User: The target is a Sel1 repeat family protein from Gammaproteobacteria.

Target sequence: MRYSWLILLVLLVGCASRPSERAIINMPVSDVLPLAEEGDSNAMHALCYRYLYGEDGAQKNYETAFKWCEKSALTGQSSSLTLLAEMYYLGQYVKRDYDKAFTYYKKAAGKDHNHAQFMLFVMYNSGQSVEKDIKKAEYWIKRAARNGNPQAQKILRN

Starting minibinder sequence: MSEEKEKFIASLEKIIVKIARKSGDPKKALNVFEGFMEAANGGTEKPPEYLELPAEDKQDLLDLAHRYMRKGLFDPAFVGQLMQVVIEDEKKKE

Folding the sequences together gives this model.
Amino acid sequence: MRYSWLILLVLLVGCASRPSERAIINMPVSDVLPLAEEGDSNAMHALCYRYLYGEDGAQKNYETAFKWCEKSALTGQSSSLTLLAEMYYLGQYVKRDYDKAFTYYKKAAGKDHNHAQFMLFVMYNSGQSVEKDIKKAEYWIKRAARNGNPQAQKILRN
Amino acid sequence: MSEEKEKFIASLEKIIVKIARKSGDPKKALNVFEGFMEAANGGTEKPPEYLELPAEDKQDLLDLAHRYMRKGLFDPAFVGQLMQVVIEDEKKKE
Repeated sequence: MRYSWLILLVLLVGCASRPSERAIINMPVSDVLPLAEEGDSNAMHALCYRYLYGEDGAQKNYETAFKWCEKSALTGQSSSLTLLAEMYYLGQYVKRDYDKAFTYYKKAAGKDHNHAQFMLFVMYNSGQSVEKDIKKAEYWIKRAARNGNPQAQKILRN
Repeated sequence: MSEEKEKFIASLEKIIVKIARKSGDPKKALNVFEGFMEAANGGTEKPPEYLELPAEDKQDLLDLAHRYMRKGLFDPAFVGQLMQVVIEDEKKKE
């Protein structure tokens, strides 16, 4: 009796206490950092984003952003996979590497991340990392548009 | 004006002020600003003054353009021109 109530209470508190991605957006860095250190993938992504762009109380720092994006991407968090791919695509902190960018964009696109899907369109249409393939490019821009990518929607509307 | 376009303009202005201070050439910085504003309104041509910028400033502007291309503000062709300049600069250092 003594331990079953405590176990149930701990499980309920643990499950109920995780903040949503929207709630994390409104937290200061000082509140997000402990969540990220405990392994919350959305908190890790939030730190990557903030350090990448220097926003929401973080001073821009590519090295710190990269470390948090790597950790978040290991959990399969699609927005972090996308930002990690962007760092390799643009050469932010790391040497530009289209092959690594494509690998991470493909993982995120498979999870229906619409910007990653749009970037696969760009890469197939231009032959970056992969052989130019207009049919695959058309496939990915249509998926990106269905998933709400604004640039894909603009291109297909015209 | 959209909220995303206002955020883009604010970010662009910070970079342009830095460029103007470093170069001592406010007209070059203004031409770069105007060229990026034209691109945000549907243009696809990079400003010629972009080629003359230090590598750090070229990279900062490329990163900004890619971020806001993601939000639908820029044509990929514009971002591709900026990328080509940065890539060609990297080859000269090899």

All structures and changes in binding discussed here are computational predictions, with no measurement to confirm them.

What does Gly72Trp do to the binder?

Reply: The design ranks far worse than the start, which remains the incumbent. Gly72 sits in a binder loop, grazing the target's Pro150, Gln151 and Lys154. With tryptophan there, no reliable complex is predicted. The loop may lack room for a large ring, or need a backbone shape that glycine adopts more easily.

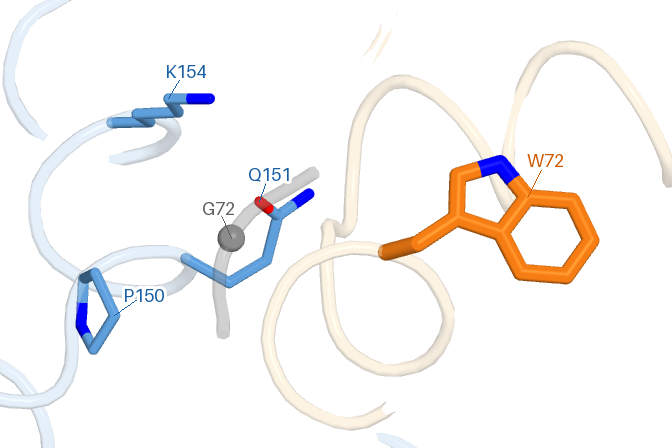
Gly72Trp overlaid on the earlier pose near Pro150, Gln151 and Lys154, with the old residue gray, the new one orange and target residues blue. Each close-up shows one of several predicted models, with close polar atoms joined by dashes; some don't hold up in repeat predictions, and the text doesn't count them.

User: How about Arg70Lys, in the binder's fourth helix?

Reply: It ranks about the same, and the incumbent stays. Arginine forms a salt bridge with the target's Glu86, hydrogen bonds to Tyr53 and rests against His115. Lysine does all of this too, suggesting that either long, positive side chain serves.

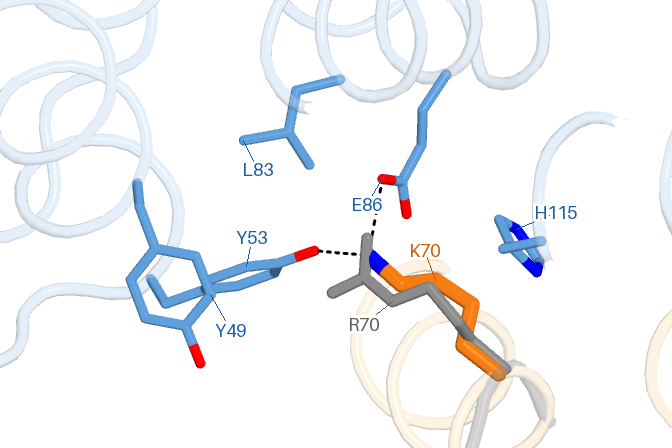
Arg70Lys with the target's Tyr53, Glu86 and His115.

User: What happens with Phe74Trp?

Reply: Computed binding goes down, so phenylalanine stays. This loop residue hydrogen bonds through its backbone to the target's Gln151, while the tryptophan design has no dependable placement. A backbone bond does not explain a side-chain preference, though the larger ring might distort the loop.

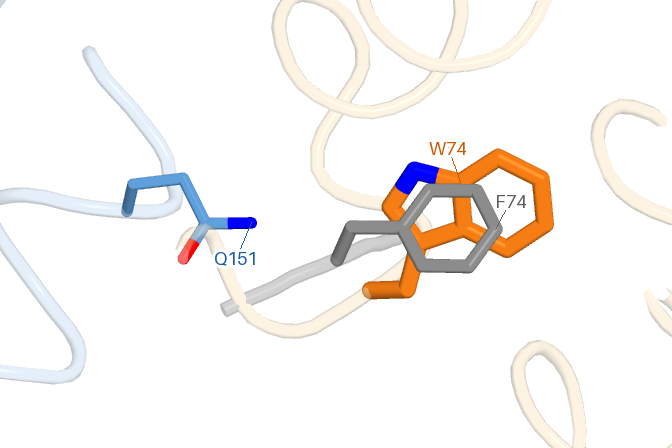
Phe74Trp beside the target's Gln151.

User: And Asp60Arg?

Reply: By the model, this design is far less likely to bind, and it is dropped. The binder's Asp60, in helix four, only brushes the target's Lys60. Arginine leaves the binding arrangement uncertain, plausibly because it brings a positive charge close to that lysine.

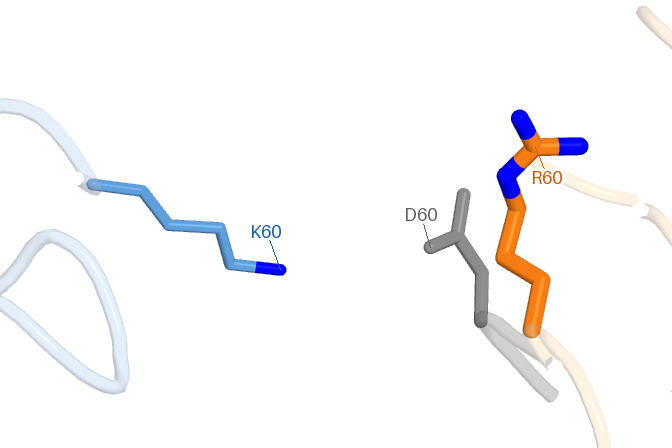
Asp60Arg near the target's Lys60.

User: What does Asp75Leu do in the loop?

Reply: The ranking is essentially unchanged, and the incumbent keeps aspartate. Both side chains make only glancing contact with the target's Gln151. In this design the position appears to contribute little, whether charged or hydrophobic.

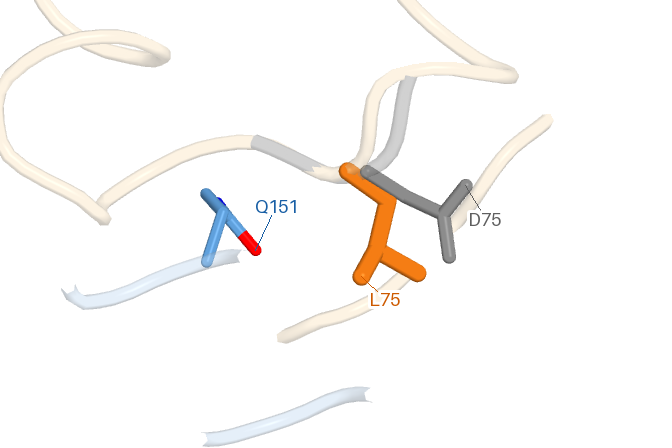
Asp75Leu next to the target's Gln151.

User: How does Met83Ser fare, in the binder's fifth helix?

Reply: It is computed to be strongly unfavorable and is not kept. Methionine lies against the target's Tyr89 and Tyr98, where a flexible, nonpolar chain can fit to aromatic rings. The serine design finds no convincing pose, probably because so short and polar a residue cannot fill that space.

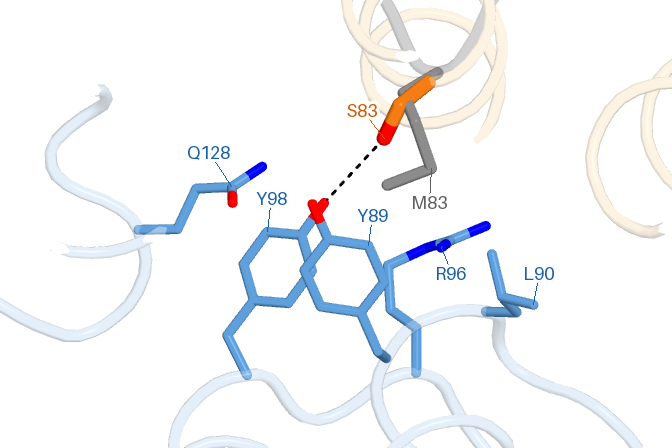
Met83Ser with the target's Tyr89, Leu90 and Tyr98.

User: What about Gly80Gln, in the same helix?

Reply: This design ranks better and becomes the incumbent. Glycine has no lasting contact with the target, whereas glutamine reaches across to hydrogen bond with Tyr89 and Gln128. The binder's Pro76 also gains packing against the target's Ile155. The new bonds may account for the gain, and glutamine generally supports a helix better than glycine does.

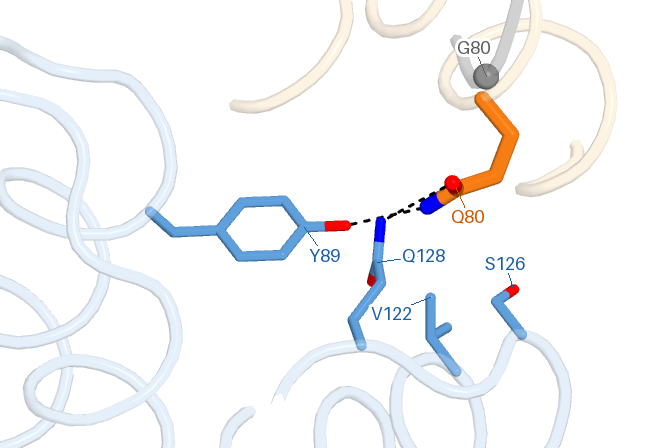
Gly80Gln with the target's Tyr89 and Gln128.

User: What comes of Arg67Glu/Glu90Asn?

Reply: The pair ranks far lower than the incumbent and is discarded. In helix four, Arg67 forms a salt bridge with the target's Glu55, hydrogen bonds to Tyr49 and leans on Tyr53. In helix five, Glu90 pairs with the target's Arg96. The replacements reverse one charge and remove the other, and no trustworthy complex emerges. Either or both could be responsible.

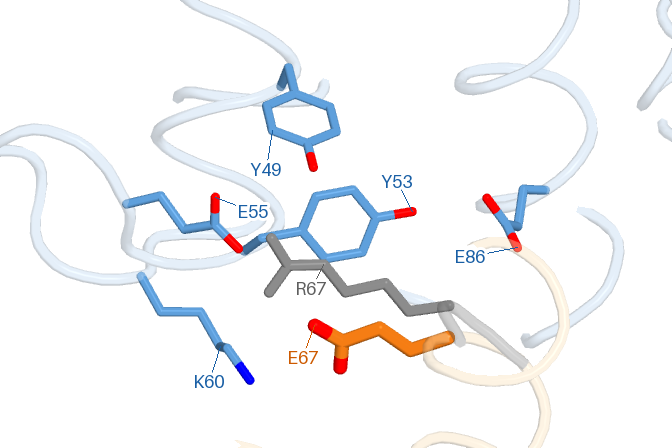
Arg67Glu with the target's Tyr49, Tyr53 and Glu55.

User: And Leu62Tyr/Arg67Gln?

Reply: Computed binding falls sharply, so neither is carried forward. The binder's Leu62, in helix four, makes a hydrophobic contact with the target's Leu90, which tyrosine might crowd. Glutamine at 67 lacks the charge to pair with the target's Glu55. The design has no clear docking position, and the two effects cannot be separated.

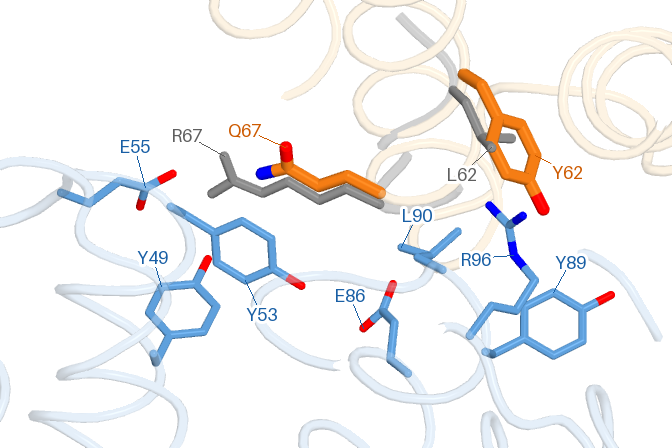
Leu62Tyr/Arg67Gln with the target's Tyr49, Tyr53, Glu55 and Leu90.

User: What does Glu90Arg do alone?

Reply: It ranks much worse, leaving the incumbent in place. Glutamate's salt bridge partner is the target's Arg96, so the replacement would set arginine against arginine, and the model cannot settle on a complex. This single change suggests that charge matters at binder position 90.

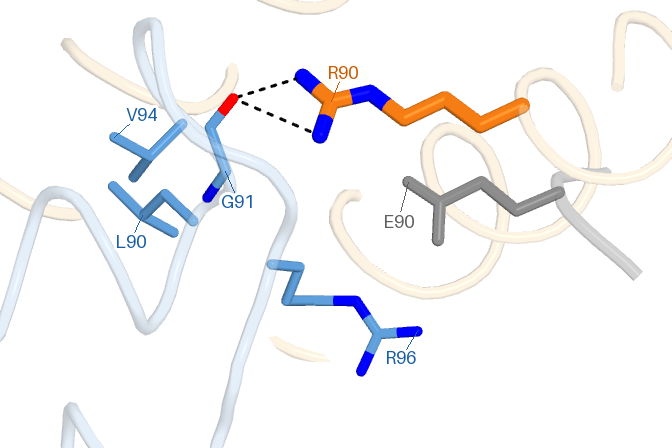
Glu90Arg near the target's Arg96.

User: How does Arg67Tyr/Met69Ser compare?

Reply: The combination is computed to be highly unfavorable and is set aside. Tyrosine cannot reproduce Arg67's salt bridge to the target's Glu55, and serine is probably too small to replace Met69, which extends from helix four to the target's Phe118. No reliable pose results. Each design lacking a positive charge at 67 ranks far lower, but each also carries another replacement.

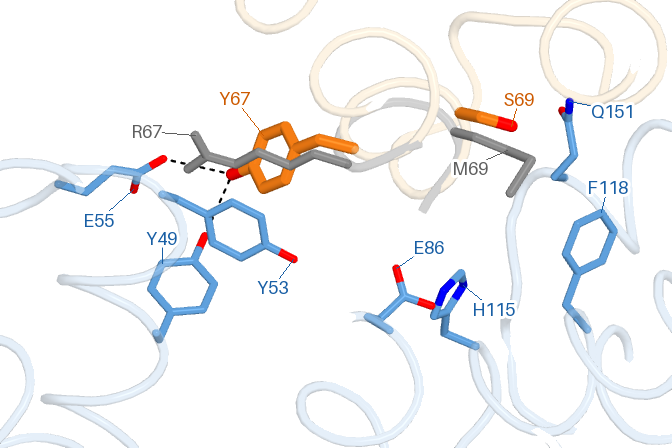
Arg67Tyr/Met69Ser with the target's Tyr49, Tyr53, Glu55 and Phe118.

User: What about Gly72Lys?

Reply: The model makes it much less likely to bind, and glycine stays. The light contact with the target's Pro150, Gln151 and Lys154 gives way to an uncertain placement. Repulsion from Lys154 is possible, but uncharged tryptophan also ranks far worse here, so limited space or loop geometry is the simpler inference.

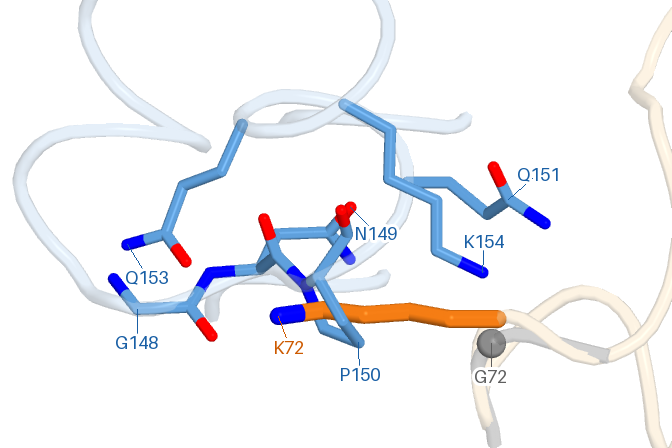
Gly72Lys overlaid on the earlier pose near the target's Pro150, Gln151 and Lys154.

User: What is the effect of Met69Trp/Arg70Gln?

Reply: The design ranks lower and is not adopted. Tryptophan adds bulk where Met69 meets the target's Phe118. Glutamine gives up the charge of Arg70, which pairs with the target's Glu86 and also contacts Tyr53 and His115. Crowding, the missing salt bridge or both could explain why no dependable complex is predicted.

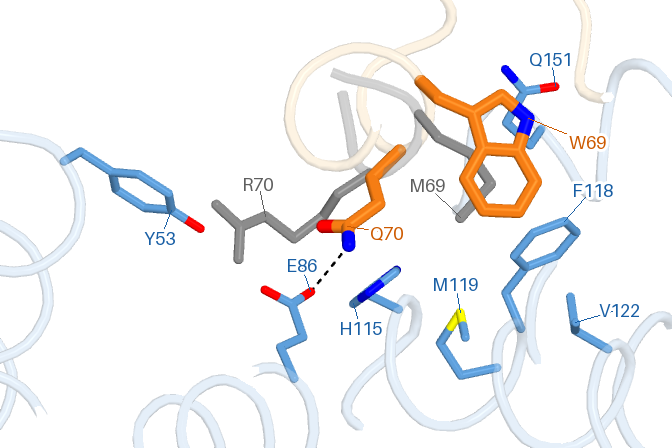
Met69Trp/Arg70Gln with the target's Tyr53, Glu86, His115 and Phe118.

User: And Gly72Trp, now on the design carrying Gln80?

Reply: Computed binding again drops steeply, and the incumbent holds. Glycine skims the target's Pro150, Gln151 and Lys154, while tryptophan leaves the pose unresolved. Gln80 does not appear to make this loop any more tolerant.

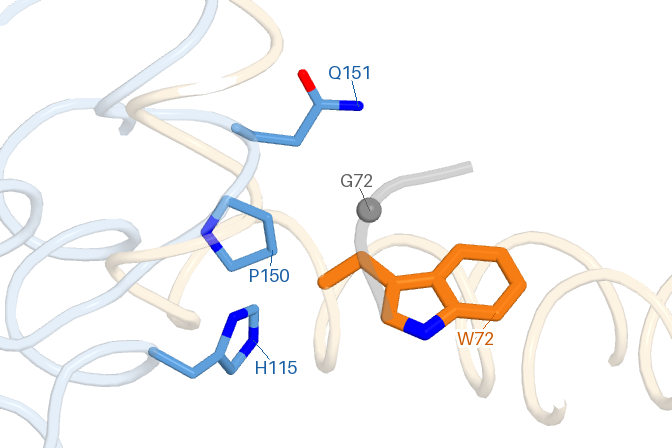
Gly72Trp overlaid on the earlier pose near the target's His115, Pro150 and Gln151.

User: What happens with His66Phe/Pro76Tyr?

Reply: The pair ranks higher and gives a new incumbent. In helix four, Phe66 keeps histidine's packing against the target's Glu86, Tyr89 and Leu90, and extends it to His115 and Met119. In helix five, Pro76 contacts the target's Phe118 and Ile155. Tyrosine keeps Phe118, trades Ile155 for Val122 and makes a backbone hydrogen bond to Gln151.

Elsewhere, the binder's Asp75 gains a salt bridge to the target's Lys154. Binder residues Asp63 and Gln80 lose their hydrogen bonds to the target's Tyr62 and Tyr89 respectively, and Met69 leaves the target's Phe118. Broader coverage of a largely nonpolar surface plausibly outweighs these losses, though this design cannot credit either ring alone.

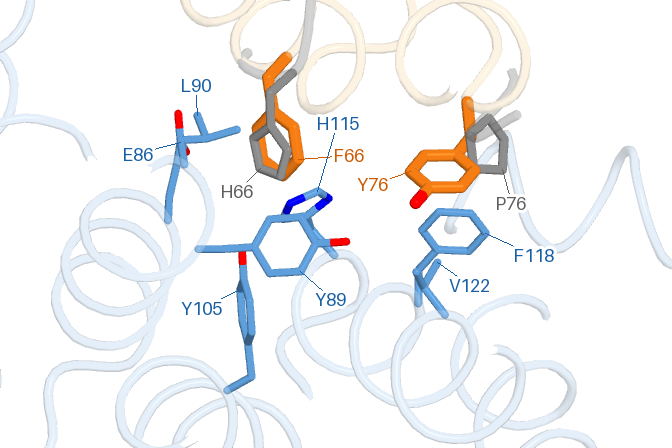
His66Phe/Pro76Tyr with the target's Tyr89, Leu90, His115, Phe118 and Val122.

User: How does Arg70Phe/Asp75Pro do?

Reply: It is computed to be unfavorable, so both are left behind. Phe70 rests against the target's His115 and Met119 but loses arginine's bonds to Glu86 and Tyr53. Pro75 merely grazes the target's Gln151, giving up aspartate's salt bridge to Lys154. The binder's Asp63 regains its bond to the target's Tyr62, yet that and the new packing apparently do not compensate. Leucine's earlier tolerance at 75 says little here, since that incumbent had no Lys154 bridge to lose.

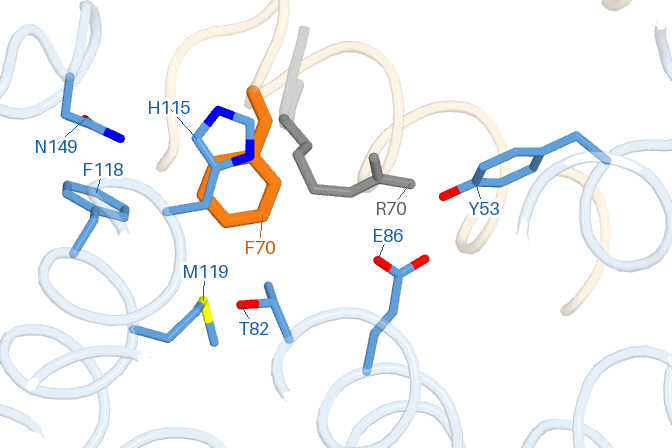
Arg70Phe with the target's Tyr53, Glu86, His115 and Met119.

User: What about Arg67Lys/Lys71Val?

Reply: Computed binding goes up, and this design becomes the incumbent. Lys67 preserves arginine's contacts with the target's Tyr49, Tyr53 and Glu55. Position 71, also in helix four, stays marginal, with lysine brushing the target's Tyr49 and valine brushing Pro150.

Those contacts do not explain the gain, but a small shift of the helix might. The binder's Asp60 and Asp63 now form salt bridges with the target's Lys60, and Asp63 hydrogen bonds to the target's Tyr62. The binder's Gln59 loses its bond to the backbone of the target's Leu90. Which replacement drives this is unknown.

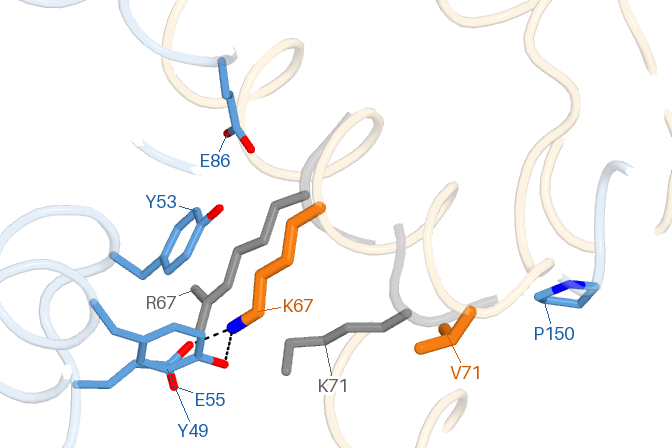
Arg67Lys/Lys71Val with the target's Tyr49, Tyr53, Glu55 and Pro150.

User: And Phe66His/Ile87Glu?

Reply: This design ranks worse, and the incumbent stands. Returning to histidine retains packing with the target's Glu86, Tyr89 and Leu90 but gives up His115 and Met119. In helix five, Glu87 keeps isoleucine's contact with the target's Arg96 and adds packing and a hydrogen bond with Tyr98.

The binder's Gln59 and Met69 recover their earlier contacts, and its Tyr76 reaches the target's Phe121. However, the target's Lys60, Lys154 and Tyr89 lose their bonds to the binder's Asp63, Asp75 and Tyr76 respectively. The result fits a preference for phenylalanine at 66, although Glu87 may share the responsibility.

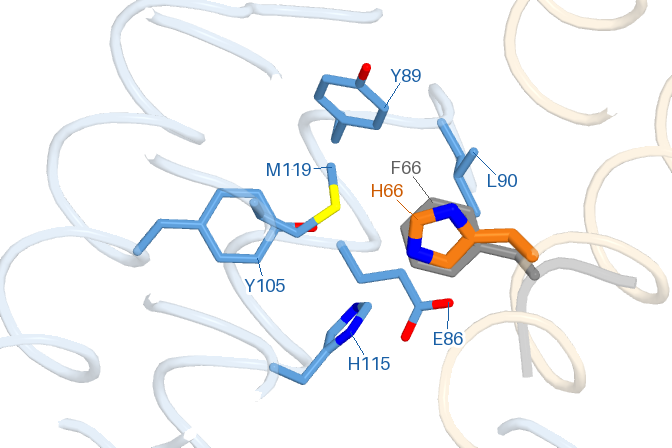
Phe66His with the target's Glu86, Tyr89, Leu90, His115 and Met119.

User: Which design is best overall?

Reply: It is the one carrying His66Phe/Arg67Lys/Lys71Val/Pro76Tyr/Gly80Gln, which ranks far better than the start and has a confidently predicted interface.

Final sequence: MSEEKEKFIASLEKIIVKIARKSGDPKKALNVFEGFMEAANGGTEKPPEYLELPAEDKQDLLDLAFKYMRVGLFDYAFVQQLMQVVIEDEKKKE

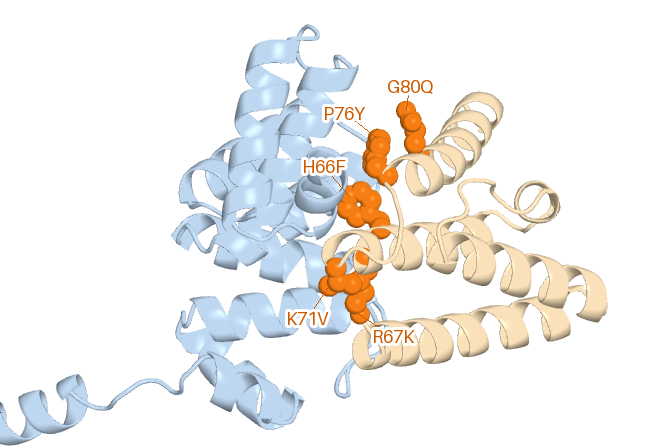
The final complex, with the target pale blue, the binder pale orange and side chains that differ from the start as orange spheres.

User: What does this target want from a binder?

Reply: The predictions favor hydrophobic packing flanked by matched charges, presented by helices four and five and the loop between them. In the best design, the binder's Leu62, Phe66 and Met83 cover the target's Leu90, with the latter two also on Tyr89. The binder's Tyr76 lies against the target's Phe118 and Val122 and hydrogen bonds to Tyr89. The aromatic residues at 66 and 76 are supported as a pair. Glutamine is favored over glycine at 80, although its hydrogen bonds are not a steady feature of the final interface.

Around this patch, the model favors long, positive side chains at binder positions 67 and 70, facing the target's Glu55 and Glu86 and bonding to Tyr49 and Tyr53. Lysine and arginine both serve. Acidic residues suit binder positions 60 and 63 opposite the target's Lys60, 75 opposite Lys154, and 90 opposite Arg96, which the binder's Ile87 also touches. The loop is best left with Gly72 and with Phe74, whose backbone bonds to the target's Gln151.

The clearest things to avoid, by these predictions, are arginine at binder position 60 or 90, a large side chain at 72, tryptophan at 74 and a small polar residue at 83. Removing the positive charge at 67 or 70 also looks unfavorable, though that evidence comes only from paired replacements.